User: The target is a bacterial DUF3859 domain-containing protein.

Target sequence: MAKKKPDVSMHSHGLYDGWDRESKDLPNLVKITTEIETALDVEFGYILRIRNARNSKITFRIEHPPFKGPGGGIAPPFVGELYVKTNDFRFFLGDTIWAPVEDKRGEWRLITWLDGEKVADKTLTMV

Starting minibinder: MKYKYEYEKRPPFYASDENGDPSSYIYPALILIYEINEKGEEILIVNYVIFADYDLSEEEVEEKVKEKAEEIIKNQ

Predicted complex (target, then binder):
């Protein structure tokens, strides 16, 4: 029997509508872009479509400008993991700008691995 | 070396199946892990995003946060 190979594509990237705590839906793309104006509550990132990879492990990392975390040191990157739940799966990776706004300006590098293989590595510039 | 953790309900991350329905990850939380130095200063060393099923109680989410935070601290 033939096995279907995992397939990962970037469904969209750029500026998205704001996060809605009451919704289970993925955010909606507003504009495909790698340069996004830095303002409070702006949501940016990418959506990956991941097919034929049920039970595969997603890991991710968000590298960001060197803003200060609580306690005064440079905040570490955001990292995490989750498992692919279906054979046609969509995953949003991104963030929403919070105060203070000015130190969020710069390059944000969003990296996703599937079972240790890099499947996305996108830099978005907050201008 | 002393550590503490906090978490925030900030779900910038989503996942869904082919129909757009959330799978089991609708309560992303950000785990913040601090190292406390000898002067008592708390320095953020880990930003870890955790995903929990949407039907979990707050107590169940807090338990998952505790388990993951303790695991991360143990590996420091």
């Amino acid at each position: 029997m033939a096995k279907k190979k995992p397939d990962v594509s970037m469904h969209s990237h750029g500026l998205y509508d704001g996060w809605d705590r009451e919704s289970k839906d993925l955010p909606n793309l507003v504009k495909i872009t790698t340069e996004i104006e830095t303002a409070l509550d702006v949501e940016f990132g990418y959506i990956l479509r991941i097919r034929n990879a049920r039970n595969s492990k997603i890991t991710f990392r968000i590298e960001h400008p060197p803003f200060k975390g609580p306690g005064g040191g440079i905040a570490p990157p955001f990292v995490g993991e989750l498992y692919v739940k279906t054979n046609d799966f969509r995953f949003f990776l991104g963030d929403t700008i919070w105060a203070p706004v000015e130190d969020k300006r710069g390059e944000w590098r969003l990296i996703t691995w599937l079972d240790g293989e890099k499947v996305a590595d996108k830099t978005l510039t907050m201008v | 070396m002393k550590y503490k953790y906090e978490y925030e309900k900030r779900p910038p991350f989503y996942a869904s199946d082919e129909n757009g329905d959330p799978s089991s990850y609708i309560y992303p939380a950000l785990i913040l892990i601090y190292e406390i130095n000898e002067k008592g200063e708390e320095i953020l060393i880990v930003n870890y995003v955790i995903f929990a099923d949407y039907d979990l109680s707050e107590e169940e989410v807090e338990e998952k946060v505790k388990e993951k935070a303790e695991e991360i601290i143990k590996n420091q």

Model: The structures here are modeled, so every effect on binding is a prediction rather than a measurement.

User: What does Tyr14→Arg + Ile26→Leu + Leu30→Tyr + Lys68→Thr do to the binder? Its Tyr14 hydrogen-bonds to target Trp19, and its Lys68 pairs with target Glu81.

Model: Predicted affinity falls. Arg14 finds target Glu43 but leaves Trp19, while Thr68 loses the salt bridge, a plausible cost. The starting sequence remains the working design.

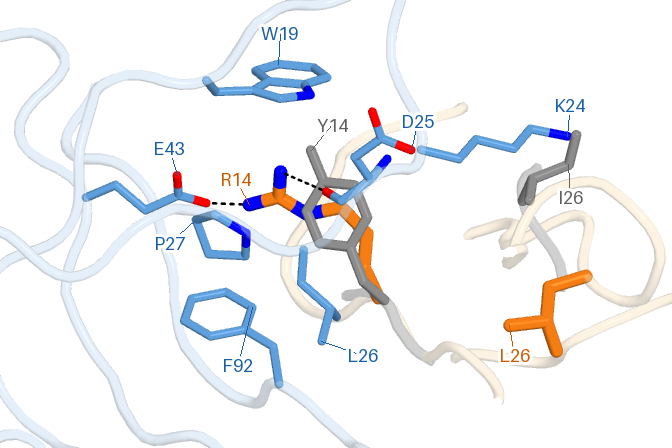
Tyr14→Arg and Ile26→Leu with target Trp19, Lys24 and Glu43, showing old side chains in gray, new ones in orange and target residues in blue. Dashes in these pictures mark polar contacts in a single prediction; the text goes by what most predictions agree on, which may be fewer bonds.

User: What about Tyr14→His + Leu30→Phe + Glu42→Asp + Phe51→Trp? Phe51 rests against target Phe60 and Leu82.

Model: This candidate is expected to be a much weaker binder. Trp51 keeps those partners, but His14 only grazes the target and loses the backbone hydrogen bond to its Phe92. Binder Asn47 also releases target Pro76, suggesting a wider loosening.

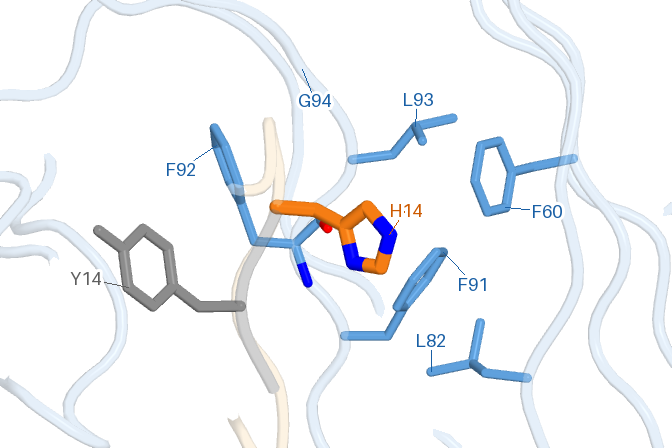
Tyr14→His with target Phe91, Phe92 and Leu93, the old binder overlaid on the new pose.

User: And Tyr25→Lys + Ile26→Val + Leu30→Ile + Asn47→Asp? Leu30 touches target Phe78, and Asn47 hydrogen-bonds to the backbone of target Pro76.

Model: Predicted affinity falls sharply. Ile30 leaves Phe78, and Asp47 loses the Pro76 bond. Aspartate cannot donate a hydrogen bond to a backbone carbonyl as asparagine can, which probably contributes.

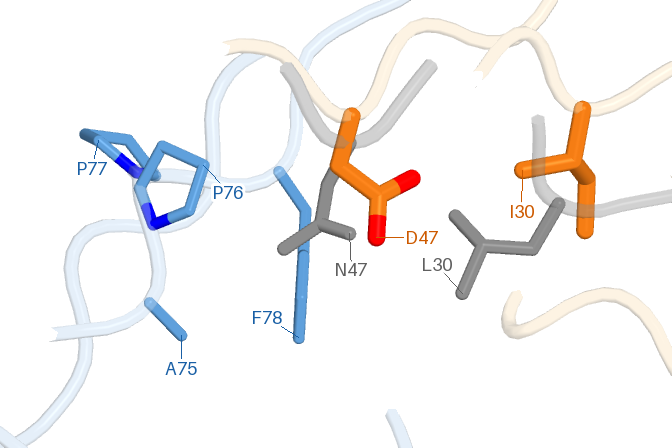
Asn47→Asp and Leu30→Ile with target Pro76 and Phe78.

User: How does Tyr25→Val + Glu42→Asp + Ile45→Thr + Tyr54→His fare? The old residues make fleeting target contact at most.

Model: Predicted affinity is about unchanged. Val25 meets target Lys24, but these positions seem peripheral. The working design stays.

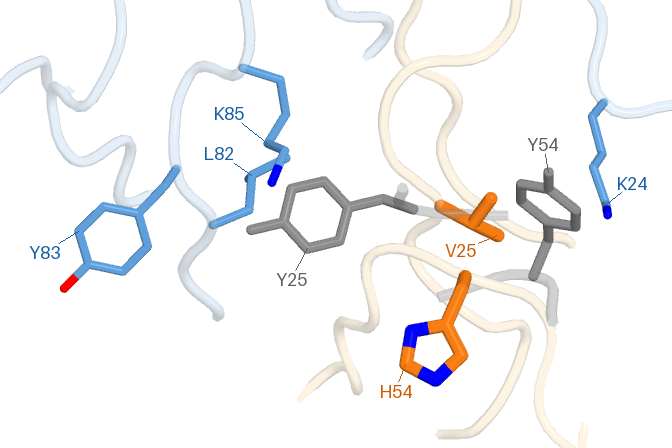
Tyr25→Val and Tyr54→His with target Lys24, Tyr83 and Lys85.

User: Next is Pro11→Ala + Glu42→Asp + Tyr48→Lys + Phe51→Lys. Pro11 touches target Trp19, Tyr48 lies along target Val79 to Glu81, and Phe51 covers target Phe60.

Model: The set is predicted to weaken binding greatly. The complex is too uncertain to read contacts from, though exchanging aromatic rings for charges beside a hydrophobic surface could be costly.

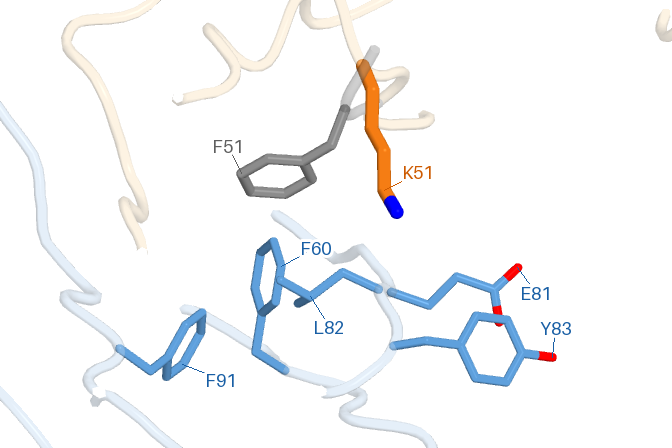
Phe51→Lys with target Phe60, Leu82 and Phe91.

User: What about Phe13→Tyr + Tyr14→Asn + Leu32→Arg + Val49→Ile? Phe13 contacts target Phe60 and Leu93, Tyr14 contacts target Trp19, and Val49 pairs with the backbone of target Val79.

Model: Predicted affinity rises, and this becomes the working design. Ile49 adds a backbone hydrogen bond to target Glu81, perhaps extending the strand pairing. Tyr13 and Asn14 give up their predecessors' packing, so contacts explain the gain only partly.

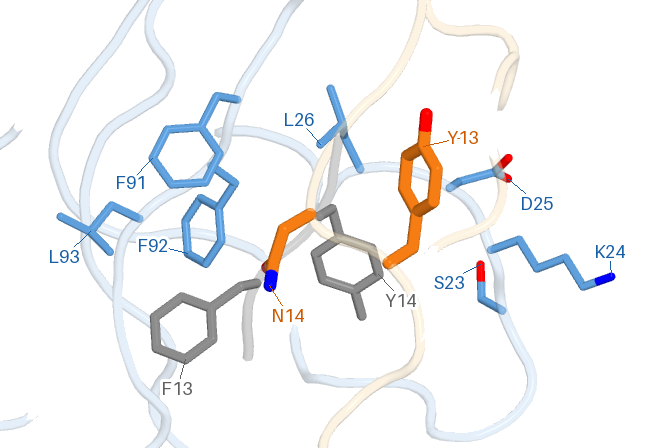
Tyr14→Asn and Phe13→Tyr with target Lys24, Leu26 and Phe92.

User: From there, Tyr13→Gln + Ala15→Gln + Ser16→Asp + Tyr25→Trp? Tyr13 skims target Ser23 to Leu26, Ala15 touches target Phe89, and Ser16 bonds to target Arg90 through the backbone.

Model: Binding is expected to stay similar, so nothing carries forward. Gln13 reaches target Trp19, Gln15 takes over the Arg90 bond, and Asp16 hydrogen-bonds to target Thr86. The loop appears to trade comparable contacts.

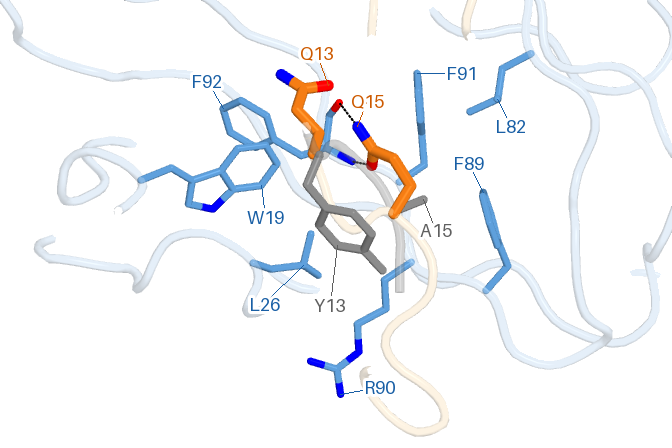
Ala15→Gln and Tyr13→Gln with target Trp19, Phe89 and Arg90.

User: Then Pro11→Asn + Asn19→Pro + Ile26→Leu + Tyr27→Gln? Pro11 now just brushes target Trp19, and Ile26 brushes target Leu82.

Model: This is expected to be a stronger binder and becomes the working design. Asn11 settles against Trp19 and hydrogen-bonds to target Arg21, Leu26 reaches target Lys85 and Phe89, and binder Asp17 gains a salt bridge to target Arg90. Any of these may help. Leu26 found no steady partner in the first candidate, so context seems to matter.

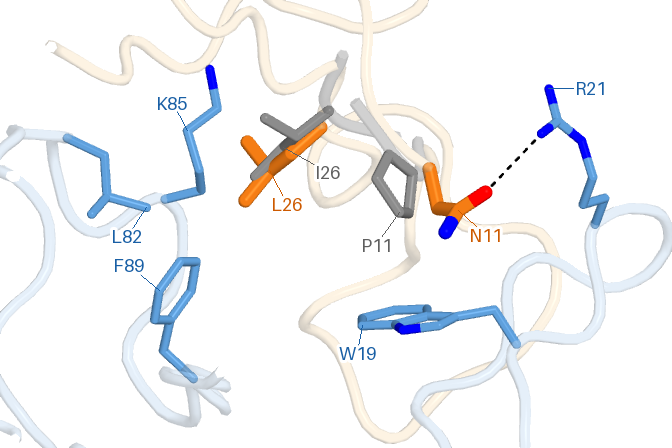
Ile26→Leu and Pro11→Asn with target Trp19, Arg21, Lys85 and Phe89.

User: What of Pro22→Leu + Ile43→Lys + Phe51→Thr + Ala52→Leu? Only Phe51 has firm partners, target Phe60 and Leu82.

Model: The combination is predicted to strengthen binding, making it the new working design. Thr51 keeps only Leu82, and binder Ile49 loses its bond to target Glu81. The contacts don't explain the gain, although threonine generally suits a strand.

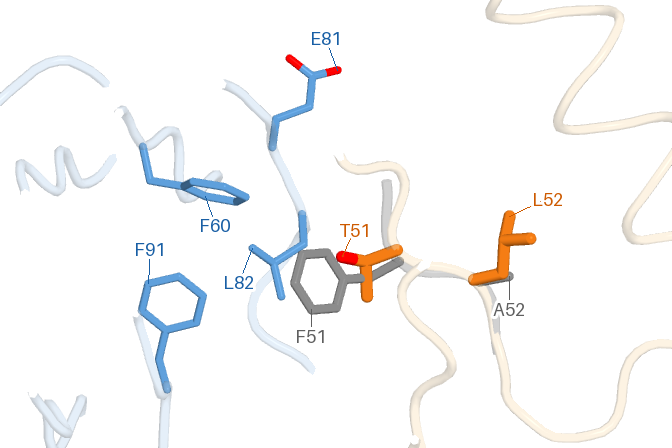
Phe51→Thr and Ala52→Leu with target Phe60 and Leu82.

User: And Tyr13→Phe + Asn14→Tyr + Leu22→Pro + Asn47→Arg? Tyr13 now sits against target Trp19 and Leu26, while Asn47 holds target Pro76 and Phe78.

Model: Predicted affinity drops steeply. Arg47 keeps its predecessor's contacts and adds a hydrogen bond to target His64. However, binder residues 11 and 13 leave Trp19, and binder Leu30 leaves Phe78, losses that may outweigh it.

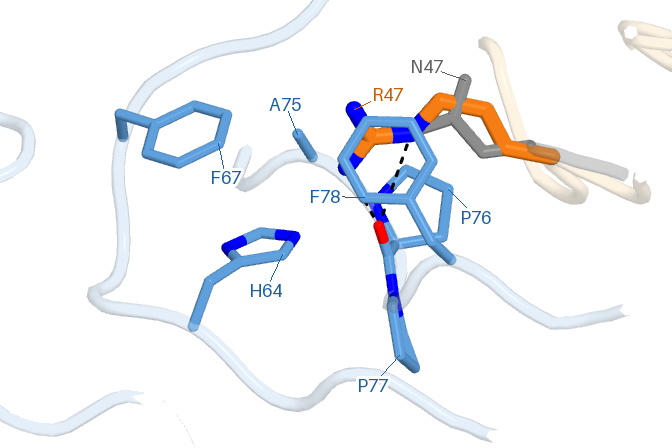
Asn47→Arg with target His64, Pro76 and Phe78.

User: How about Asp17→Glu + Tyr34→Trp + Lys43→Leu + Leu44→Arg? Asp17 pairs with target Arg90. Tyr34 and Leu44 touch target Pro70, with Leu44 also making a backbone bond there.

Model: A weaker binder is expected. Glu17 keeps the salt bridge and Trp34 gains a hydrogen bond to Pro70, but Arg44 loses both its packing and its bond there. Leucine may fit this proline-rich loop better.

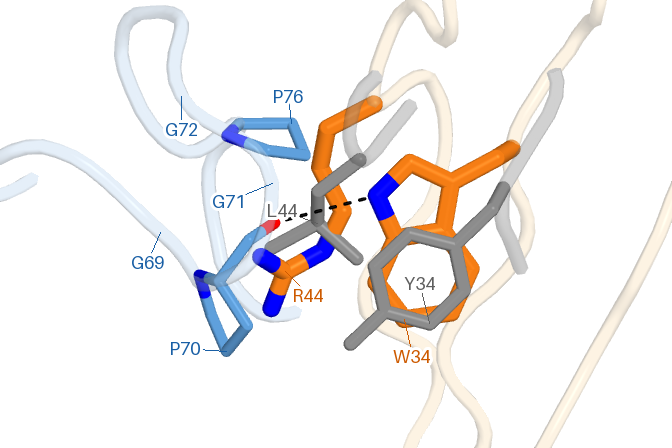
Leu44→Arg and Tyr34→Trp with target Gly69, Pro70 and Pro76.

User: Next, Asn11→Ser + Pro12→Leu + Leu26→Val + Lys68→Arg? Asn11 engages target Trp19 and Arg21, and binder Leu26 engages target Lys85 and Phe89.

Model: These mutations are predicted to weaken binding substantially. Leu12 and Arg68 keep their partners, but Ser11 retains only a glancing contact with Arg21, and Val26 misses Phe89. Both are probably too short.

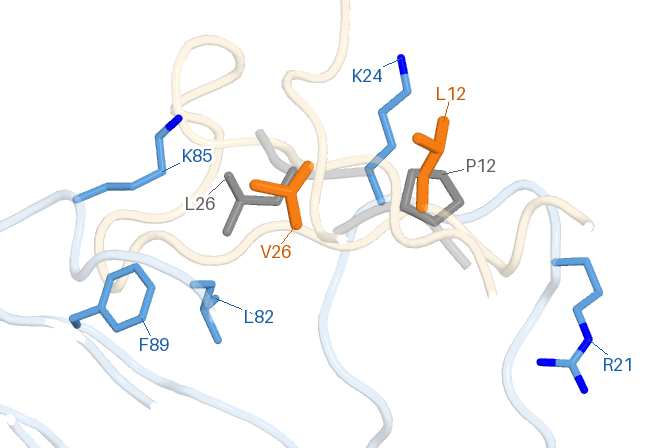
Pro12→Leu and Leu26→Val with target Lys24, Lys85 and Phe89.

User: What about Asn11→His + Ala15→Ile + Tyr34→Arg + Asn47→Asp? Asn11 bonds to target Arg21, Ala15 to target Arg90 and Asn47 to target Pro76, while Tyr34 lies on target Pro70.

Model: Predicted affinity falls a long way. His11 still reaches target Trp19, but Ile15 loses the Arg90 bond and Arg34 swaps packing for a hydrogen bond. Asp47 again forfeits the Pro76 bond, supporting the need for a donor there.

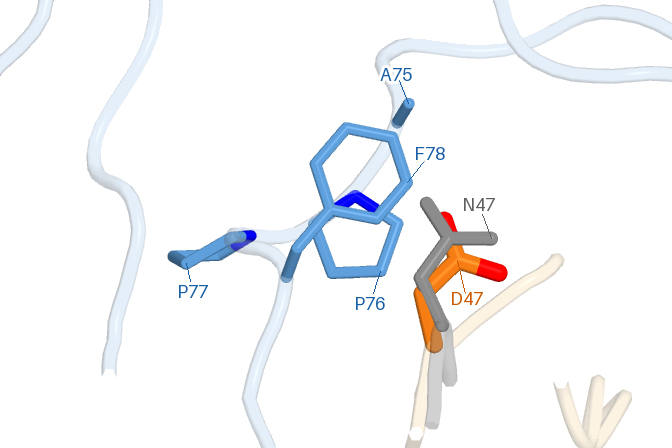
Asn47→Asp with target Pro76, Pro77 and Phe78.

User: And Tyr13→Leu + Tyr25→Phe + Glu42→Lys + Lys43→Asn? Tyr13 contacts target Trp19 and Leu26, and Tyr25 contacts target Lys24.

Model: This is expected to be a far weaker binder. Phe25 stays on Lys24, but Leu13 abandons both partners for a backbone bond with target Phe92, suggesting the binder's loop has shifted.

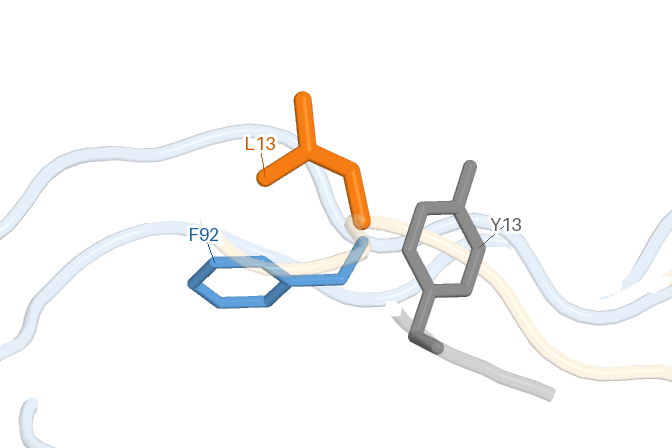
Tyr13→Leu with target Phe92, the old binder overlaid on the new pose.

User: What happens with Tyr13→Met + Tyr34→Phe + Leu44→Met + Thr51→Ile? The old residues touch the target at Trp19, Pro70, Pro70 again and Leu82, respectively.

Model: Predicted affinity falls markedly. Met13 moves to target Phe60 and Phe91, Met44 leaves Pro70, and binder Ala15 and Leu26 both lose target Phe89. The new packing apparently cannot compensate.

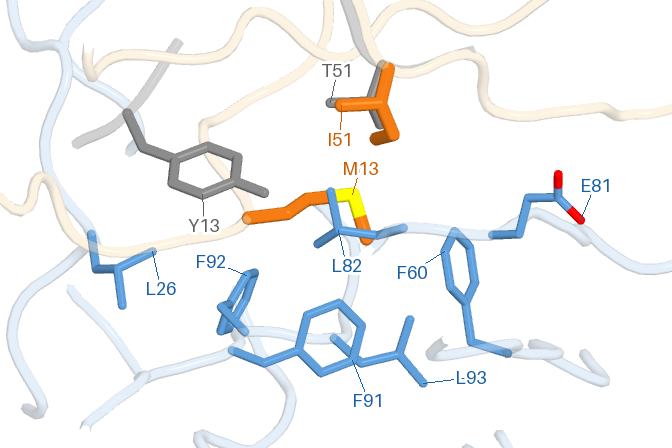
Tyr13→Met and Thr51→Ile with target Phe60, Leu82 and Phe91, the old binder overlaid on the new pose.

User: And Arg10→Gln + Tyr13→Trp + Leu30→Asn + Val46→Ser? Tyr13 lies against target Trp19 and Leu26, and Leu30 against target Phe78.

Model: Predicted affinity holds about level, and the working design stays. Trp13 keeps both partners and adds target Leu82, Phe89 and Phe91. Asn30's looser contact with Phe78 and binder Ala15's lost bond to target Arg90 may offset that.

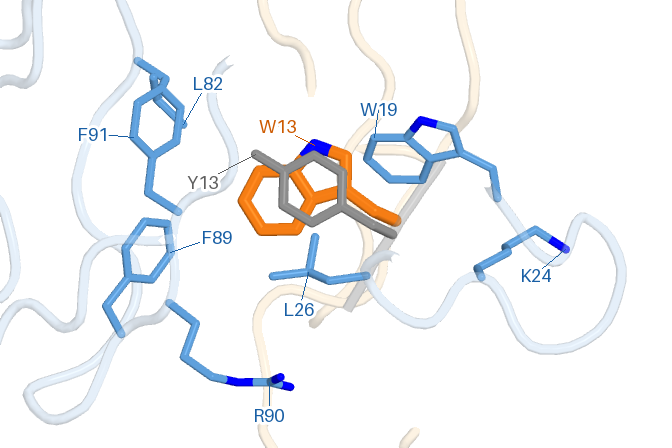
Tyr13→Trp with target Trp19, Leu26, Phe89 and Phe91.

User: Which design comes out best, and what does this target want?

Model: The best carries the mutations of the sixth, eighth and ninth candidates. It is predicted to bind far more strongly than the start, with a confidently modeled interface.

Final sequence: MKYKYEYEKRNPYNASDEPGDLSSYLQPALIRIYEINEKGEEKLIVNYIITLDYDLSEEEVEEKVKEKAEEIIKNQ

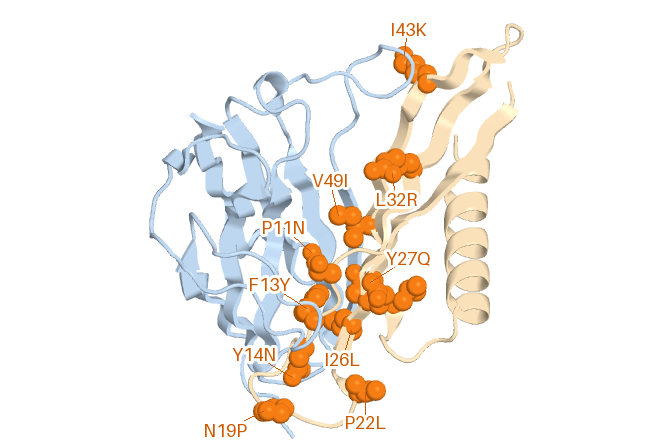
The final complex, with the target pale blue, the binder pale orange and side chains that differ from the start as orange spheres.

Mutations always came in groups, so individual preferences are inferences. The predictions favor a binder strand paired with target Val79, with Asn47 donating a hydrogen bond to target Pro76, Tyr48 and Ile49 providing hydrophobic packing, and a small Thr51 beside target Leu82. Binder Leu44 and Tyr34 suit target Pro70, and binder Lys68 complements target Glu81.

In the binder's loop, they favor Asn11 at target Trp19 and Arg21, a compact Asn14, and a small Ala15 that joins binder Leu26 at target Phe89. An acidic residue at binder position 17 pairs with target Arg90. Position 13 accepts tyrosine, tryptophan or glutamine, each able to hydrogen-bond and to reach Trp19.

The predictions discourage replacing binder Tyr13 with a purely hydrophobic residue, shortening Leu26 to valine, substituting Leu44, or putting a charge at 47 or 51.